# Reshaping a nanobody interface against archaeal ACR

The target was ACR, a protein from Archaea, and the sequence used may represent one domain of it. Its binding site combined a helical stretch, a hydrophobic patch built partly from strands, and loops rich in aromatic side chains.

Target sequence: MIRNKTSKKVLARNLKHCHSAWAKGLGCMFTFSMKHALIFHFKKQAYADLHMFFVFHPIDVLWLDGKKRVVDLEKKLLPFTYRSARCKSKFVLEFEPGTIQKTRTKLGDLIYFANNA

Starting nanobody: QVQLQESGGGLVQAGGSLRLSCAASGTTDSINNMGWYRQAPGKEREFVATISRGGNTKYADSVKGRFTISRDNAKNTVYLQMNSLKPEDTAVYYCAVEVIDEDGDGFSKVYWGQGTQVTVSS

Predicted structure:
């Protein structure tokens, strides 16, 4: 389960943790719909630039710092686009489109998720 | 780094066929998805076809049934067989290759070819 602790809303009930480089490459490719939210783990805080050239549906994206605060977000990131990271992040979360809006998730919000998959 | 060499473009009459190739060289061990995009004059680059490392394919609706994407993983080469070509298929065709950041800590990156011109005359 992924929760927005600030808005007290559930972002997703089903999630998949992605740690490896290959999990990061495979993540959105196998999802034509977001049955699971995806959590990408980075070893250090870094600029996590994102491309959508092999993703075929829109997604909502959160970039989190090491304390799981939202430092950047994108509603409805479209297929066949590129999105530069604006801030360093330690986690990137991907959701079905509309999740950010319906949970009223904003910059600075605190996110909860268990580290175990 | 990955370098891409596209070939197989040219001038063809409507109803004809062409086969595009894109060979990747350099540090090719981390190649994942490969695909084709195209750009006609005055238009944005658009998706044509993609093939996963495991052979799963996706096509734009405008090319389904006429175009076939394939790959040879031993040669790190992706192909686009284009049949029943129409004047509206006229564009520069770009190879796209996704490379996994195995040694870094980022998302994958996409490398692009320089493009090959396909011109379909009526």

Initially, the binder's N32, R53, I100 and E102 gathered around W22 on the target helix, while its F107 rested on target K24, F40, F42, A48, L50 and V92. Binder E98 hydrogen-bonded to target H51, and the nanobody's framework residues Y37, F47 and W112 together covered target F53, F56 and F80.

All structures and binding outcomes here were computational estimates, and none was measured. Each round made several substitutions at once in the template, meaning the best design so far, and was judged against it.

## The hydrophobic patch and neighbouring loops

Round 1 combined N32->Q in CDR1, K58->R in CDR2 and F107->Y in CDR3. The predicted effect was strongly negative, so the template was unchanged. Binder Q32 still met target W22, and R58 added target F30. Y107 stayed on the hydrophobic patch but lost target K24, while binder R53 left target W22 and D105 lost some of its contacts. Burying a tyrosine hydroxyl among nonpolar side chains may have been costly.

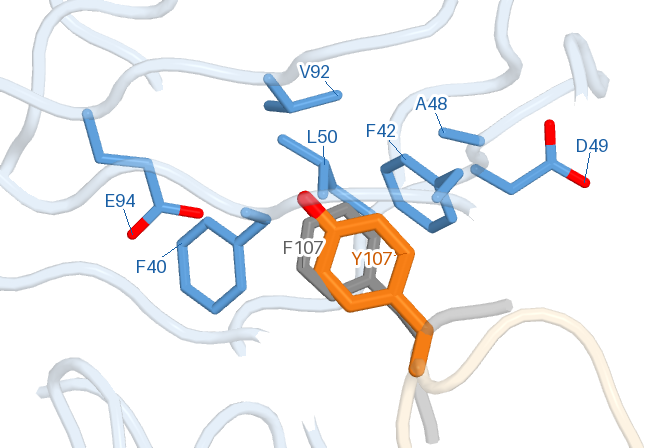
Binder F107->Y, with the old side chain in gray, the new one in orange, and target residues including F40, F42, L50 and V92 in blue. Each close-up shows one of several predicted models, with close polar atoms joined by dashes; the text counts only contacts that most of the models share.

With N33->F, T50->Y and E98->Q in round 2, the modelled interaction became much weaker, and the substitutions were dropped. All three original binder residues had touched target F54, with T50 also reaching target F56 and E98 bonding to target H51. The variant could not be placed reliably, leaving its contacts unknown. Two added rings may have crowded a surface already filled by the target's own aromatics.

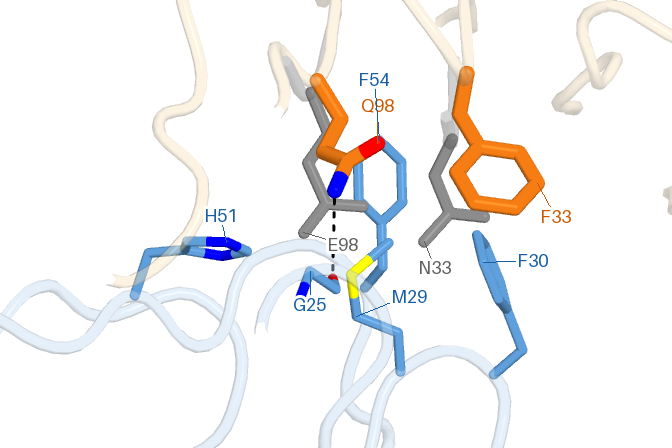
Binder E98->Q and N33->F near target M29, F30, H51 and F54.

Round 3 tried N33->L, G35->V, D101->F and G106->D, with a large negative predicted effect that left the template in place. Binder N33 had rested against target F54, whereas the other three only grazed the target. No dependable binding geometry emerged. Glycine fits tight spaces and unusual backbone angles, so replacing it can matter even where contact is minimal.

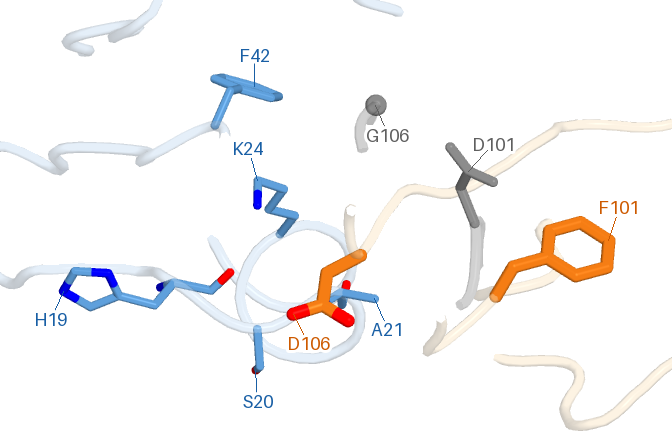
Binder G106->D and D101->F, overlaid on the template's pose, beside target H19, S20, A21, K24 and F42.

Round 4 altered CDR3 through I100->G, F107->L and V110->L. The modelled interaction weakened sharply, and nothing was kept. In the template, I100 had covered target A21, W22 and G25, F107 had occupied the hydrophobic patch, and V110 had met target H51 and F53. The variant's placement was uncertain, but shrinking two hydrophobic side chains plausibly removed much of the loop's support.

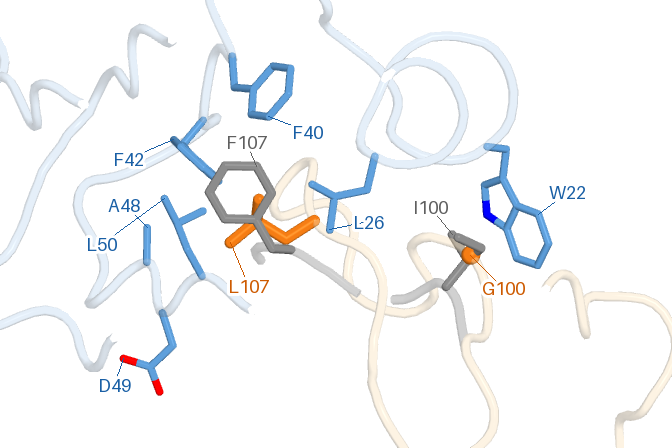
Binder F107->L and I100->G with target W22, L26, F40, F42 and L50.

For S30->L, I31->F, E98->I and F107->L in round 5, the predicted effect was heavily negative, and the starting design remained the template. Binder S30 and I31 had only brushed target W22. The new contacts could not be established, although isoleucine cannot reproduce the side-chain hydrogen bond from binder E98 to target H51, and leucine offers the patch less surface than phenylalanine.

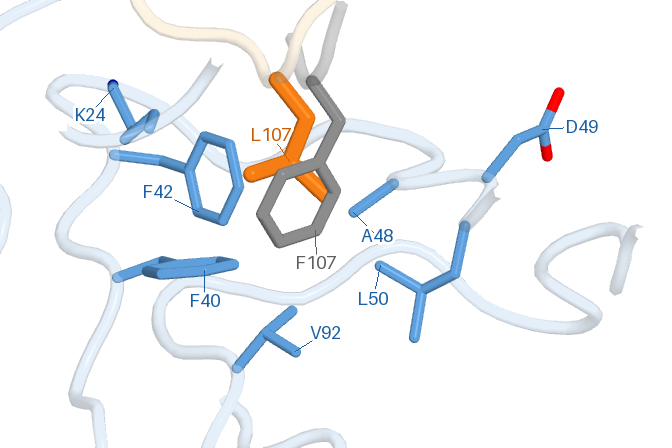
Binder F107->L among target K24, F40, F42, A48, L50 and V92.

## CDR2 and the flanks of CDR3

Round 6 introduced M34->L, S52->M, D105->L and S108->P. The modelled interaction got stronger, and this variant became the template. Binder S52 had lacked a stable contact, whereas methionine reached target F30, F54 and F56, a natural setting for a flexible, nonpolar side chain. Binder L34, like its predecessor, hardly met the target.

In CDR3, D105->L gave up a salt bridge to target K24, packing on F42 and K43, and hydrogen bonds to the target backbone, settling against target K44 instead. S108->P exchanged a hydrogen bond to target H51 for packing on K24, and binder E102 drew back from target W22. The added packing, perhaps with a loop stiffened by proline, may have outweighed these losses, but no single substitution could be credited.

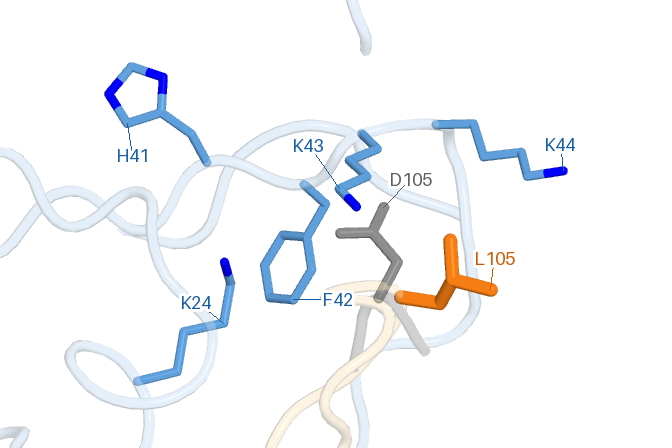
Binder D105->L beside target K24, H41, F42, K43 and K44.

Round 7 applied N32->F, G35->Y, M52->L and L105->F. Its predicted effect was strongly negative, and the round 6 template stood. Binder N32 had touched target W22 and hydrogen-bonded to the backbone of G25, a bond that a phenylalanine side chain cannot make. Binder M52 had lain among the target's phenylalanines, and L105 against target K44. Without a trustworthy model of the complex, crowding by binder Y35 near target F54 was only another possibility.

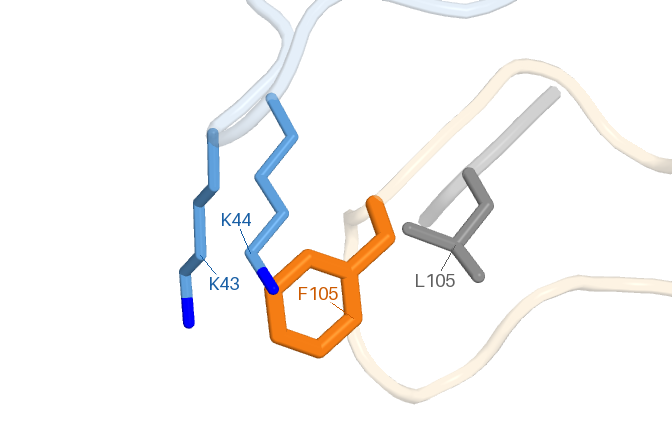
Binder L105->F next to target K43 and K44.

After M52->R, E102->S and P108->I in round 8, the modelled interaction was far weaker, so the variant was set aside. No clear binding arrangement was found. Arginine would have brought a charge to where binder M52 met target F30, F54 and F56, and isoleucine removed the proline's backbone constraint beside target K24. Either might have contributed, while binder E102 had made little contact.

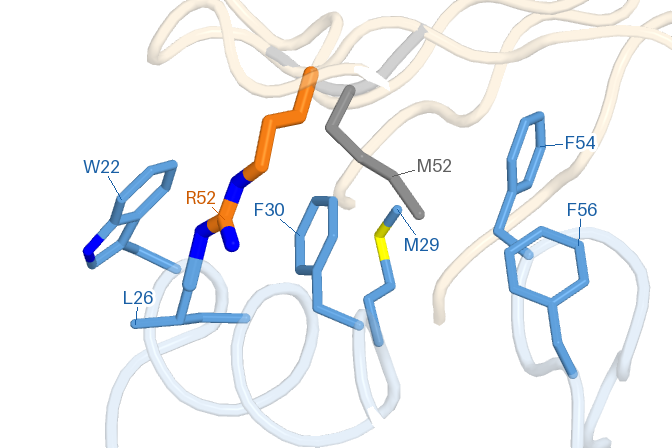
Binder M52->R with target W22, M29, F30, F54 and F56.

Round 9 brought together E102->K, D103->E and V110->I. The predicted effect was positive, and all three entered the template. Binder I110 preserved valine's contacts with target H51, F53 and F54 and extended to Y82. Binder K102 only skimmed target A21, and E103 lost the backbone hydrogen bond that D103 had made with target K43. Isoleucine adds one carbon while keeping valine's branching, so fuller packing was a plausible explanation, although the charge reversal at 102 could also have mattered.

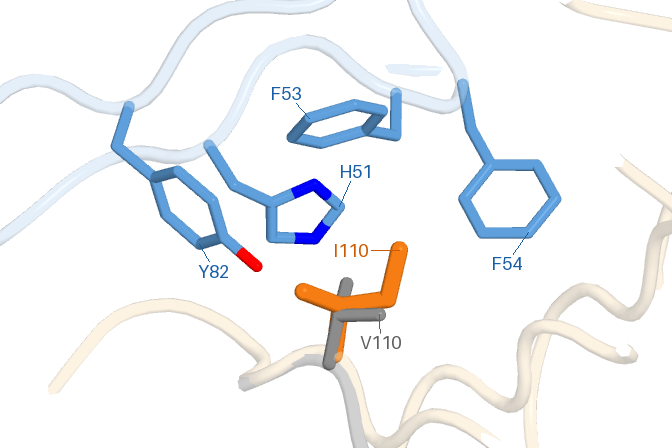
Binder V110->I among target H51, F53, F54 and Y82.

## The CDR3 tip and the target helix

In round 10, N33->D, N56->Y and G106->R made the modelled interaction much weaker, and the round 9 template was retained. Binder N33 had contacted target F54, while N56 lay at the edge of target F30 and G106 near target K24 and F42. The variant had no well-defined position on the target. A charge beside an aromatic ring, or a long side chain replacing the loop's glycine, may have been hard to accommodate.

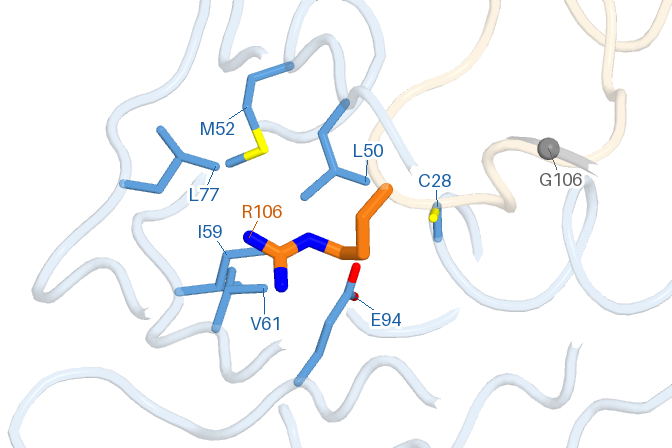
Binder G106->R, overlaid on the template's pose, with target C28, L50, I59, V61 and E94.

Round 11 tested L34->D, G104->I, L105->V and F107->L. The predicted effect was negative by a wide margin, and none was adopted. Binder L107 kept target F40, F42 and A48 and gained K24, but fell short of L50 and V92. Binder V105 packed against target F42, while I104 found no lasting partner. Position 34 still had little target contact, but it usually points into the nanobody core, where aspartate could have disturbed the fold.

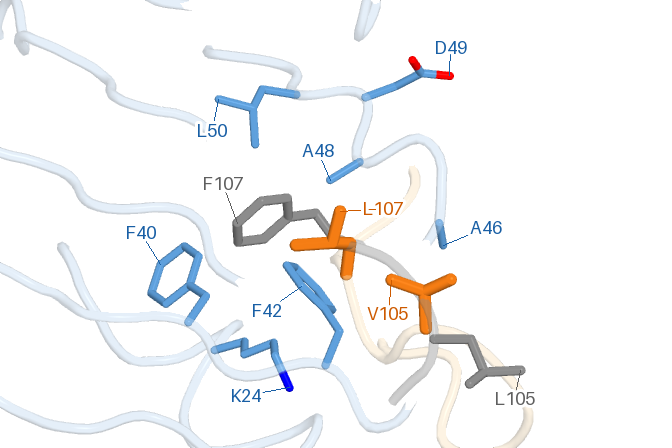
Binder F107->L and L105->V near target K24, F40, F42, A48 and L50.

G35->K, I100->Y and F107->I followed in round 12, greatly weakening the modelled interaction and leaving the template as it was. Binder I100 had fitted against the target helix, F107 had covered the hydrophobic patch, and G35 had sat close to target F54. The new complex was too uncertain to interpret, though lysine and tyrosine may have demanded too much room while isoleucine covered the patch poorly.

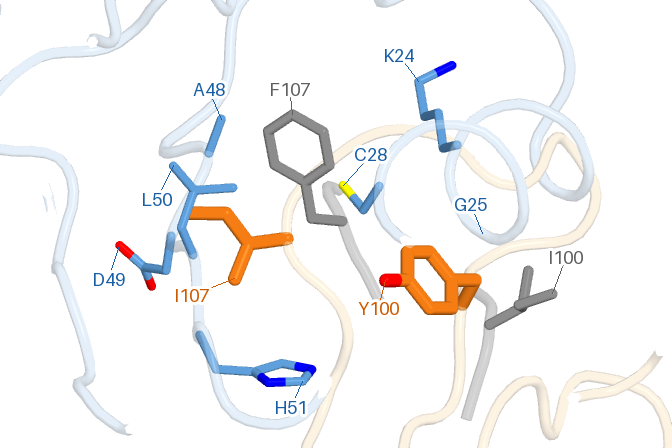
Binder F107->I and I100->Y, overlaid on the template's pose, beside target K24, G25, C28, L50 and H51.

Round 13 made S30->I, I100->V and F107->W. The predicted effect was negative, so the template held. Binder W107 retained phenylalanine's partners and added target D49, while I30 reached target A21 and L105 reached target K43. However, binder V100 kept only target A21, losing W22 and G25, and binder P108 left target K24. Reduced coverage of the helix may have cost more than the additions supplied.

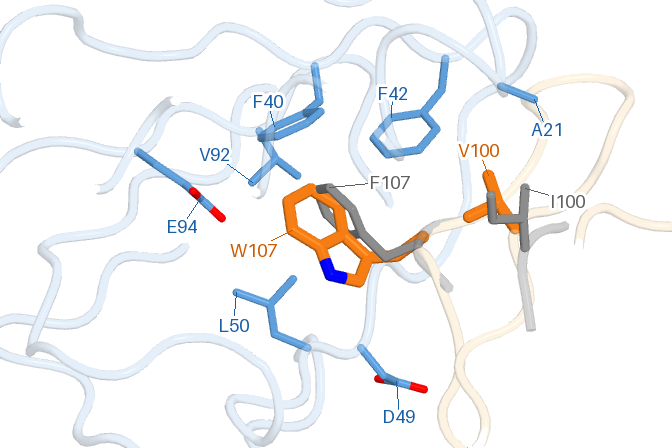
Binder F107->W and I100->V with target A21, F40, F42, D49, L50 and V92.

## Aromatic surfaces across the site

Round 14 combined S30->D, G35->A, T50->H and D101->W. A far weaker modelled interaction resulted, and the set was discarded. Only binder T50 had made substantial contact, against target F54 and F56, and the variant could not be positioned with confidence. Histidine may have been too bulky there, as tyrosine may have been in round 2, but neither was tested alone.

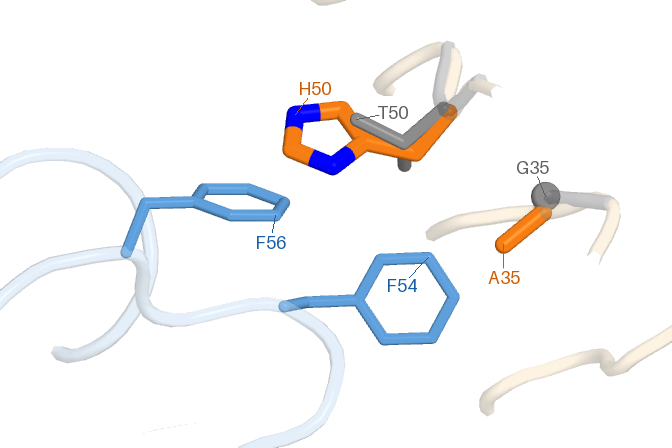
Binder T50->H and G35->A, overlaid on the template's pose, against target F54 and F56.

With S30->Q, R53->Y and F107->W in round 15, the modelled interaction got weaker, and the template stayed. Binder Q30 met target W22, and Y53 added target M29 to arginine's contact with W22. Binder W107 held the patch, touched target K24 and hydrogen-bonded to the backbone of target D49, and binder L105 also gained contacts. Yet binder N32 lost its bond to target G25, and I100 lost target W22, suggesting that the new contacts came at the expense of the fit on the helix.

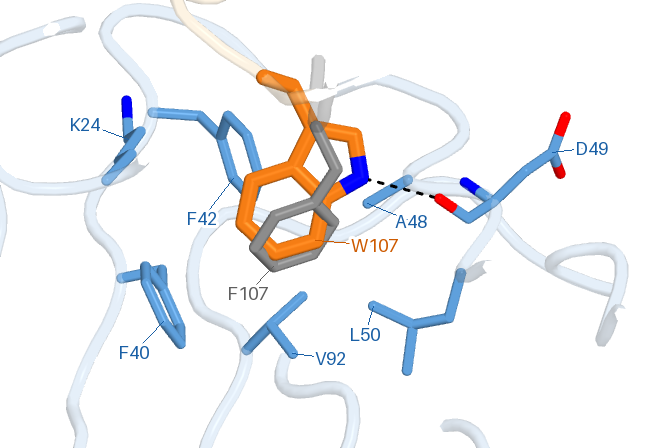
Binder F107->W among target K24, F40, F42, D49, L50 and V92.

Round 16 comprised D29->E, G104->N, L105->I and F107->W. The predicted effect was negative, and they were not carried forward. Binder E29 and N104 made no consistent contact, while I105 sat more closely on target F42 and A46 than leucine had. W107 again bonded to the backbone of target D49, but binder I100 lost target W22 and P108 lost target K24. Every W107 variant had thus separated binder position 100 from target W22, hinting that the larger ring shifted CDR3.

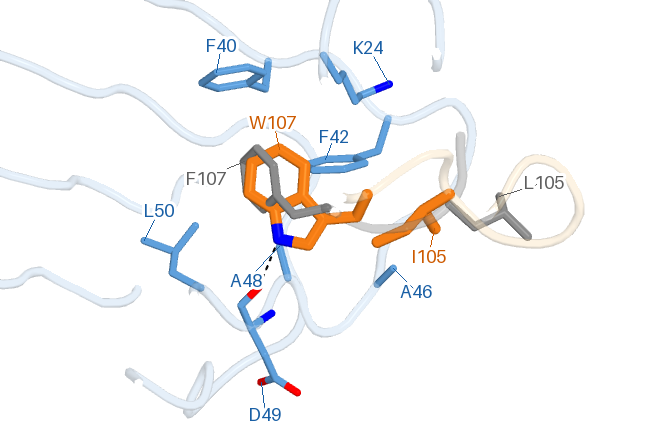
Binder F107->W and L105->I near target K24, F40, F42, A46 and D49.

In round 17, E98->W, D101->Q and G104->L left the modelled interaction much weaker, and the template was kept. Binder D101 and G104 had been peripheral, whereas E98 had lain against target H51 and F54 and hydrogen-bonded to the histidine. No reliable structure of the complex emerged, but a bulky indole seemed unlikely to replace that carboxylate's role.

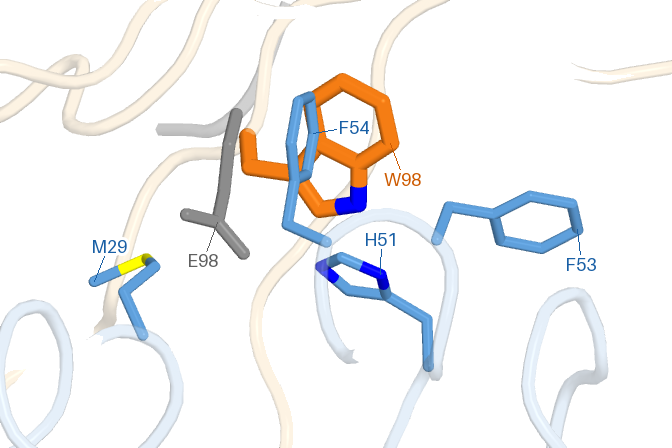
Binder E98->W, overlaid on the template's pose, with target M29, H51, F53 and F54.

## The whole interface

The best design came from round 9 and had a stronger modelled interaction than the start, with a confidently predicted interface. It carried M34->L, S52->M, E102->K, D103->E, D105->L, S108->P and V110->I.

Final nanobody: QVQLQESGGGLVQAGGSLRLSCAASGTTDSINNLGWYRQAPGKEREFVATIMRGGNTKYADSVKGRFTISRDNAKNTVYLQMNSLKPEDTAVYYCAVEVIDKEGLGFPKIYWGQGTQVTVSS

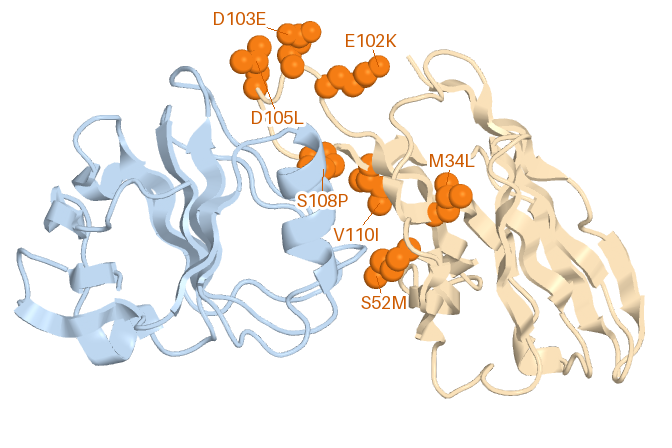
The final complex, with the target in pale blue, the binder in pale orange, and side chains that differ from the start as orange spheres.

The predictions favored closely fitted hydrophobic side chains supported by a few hydrogen bonds, although each positional preference was inferred from grouped substitutions. In the binder's CDR3, this meant phenylalanine at 107 for target F40, F42, A48, L50 and V92, isoleucine at 100 for the helix, and glutamate at 98 for target H51. The favored combinations also placed a flexible methionine at binder 52, finally against target M29 and F56, proline at 108 against target K24, and isoleucine at 110 reaching target Y82.

Small polar side chains remained at binder 32, bonding to the target's G25 backbone, and at 33 and 50 beside target F54. Binder R53 and K58 lay against target W22 and F56, respectively. The framework aromatics Y37, F47 and W112 covered the target's aromatic loops but were never varied.

The predictions disfavored combinations that replaced binder F107, I100 or E98, added bulk at 33 or 50, or put side chains on the glycines at 35, 104 and 106. They also disfavored extra contacts around the hydrophobic patch when these came with a looser fit on the target helix.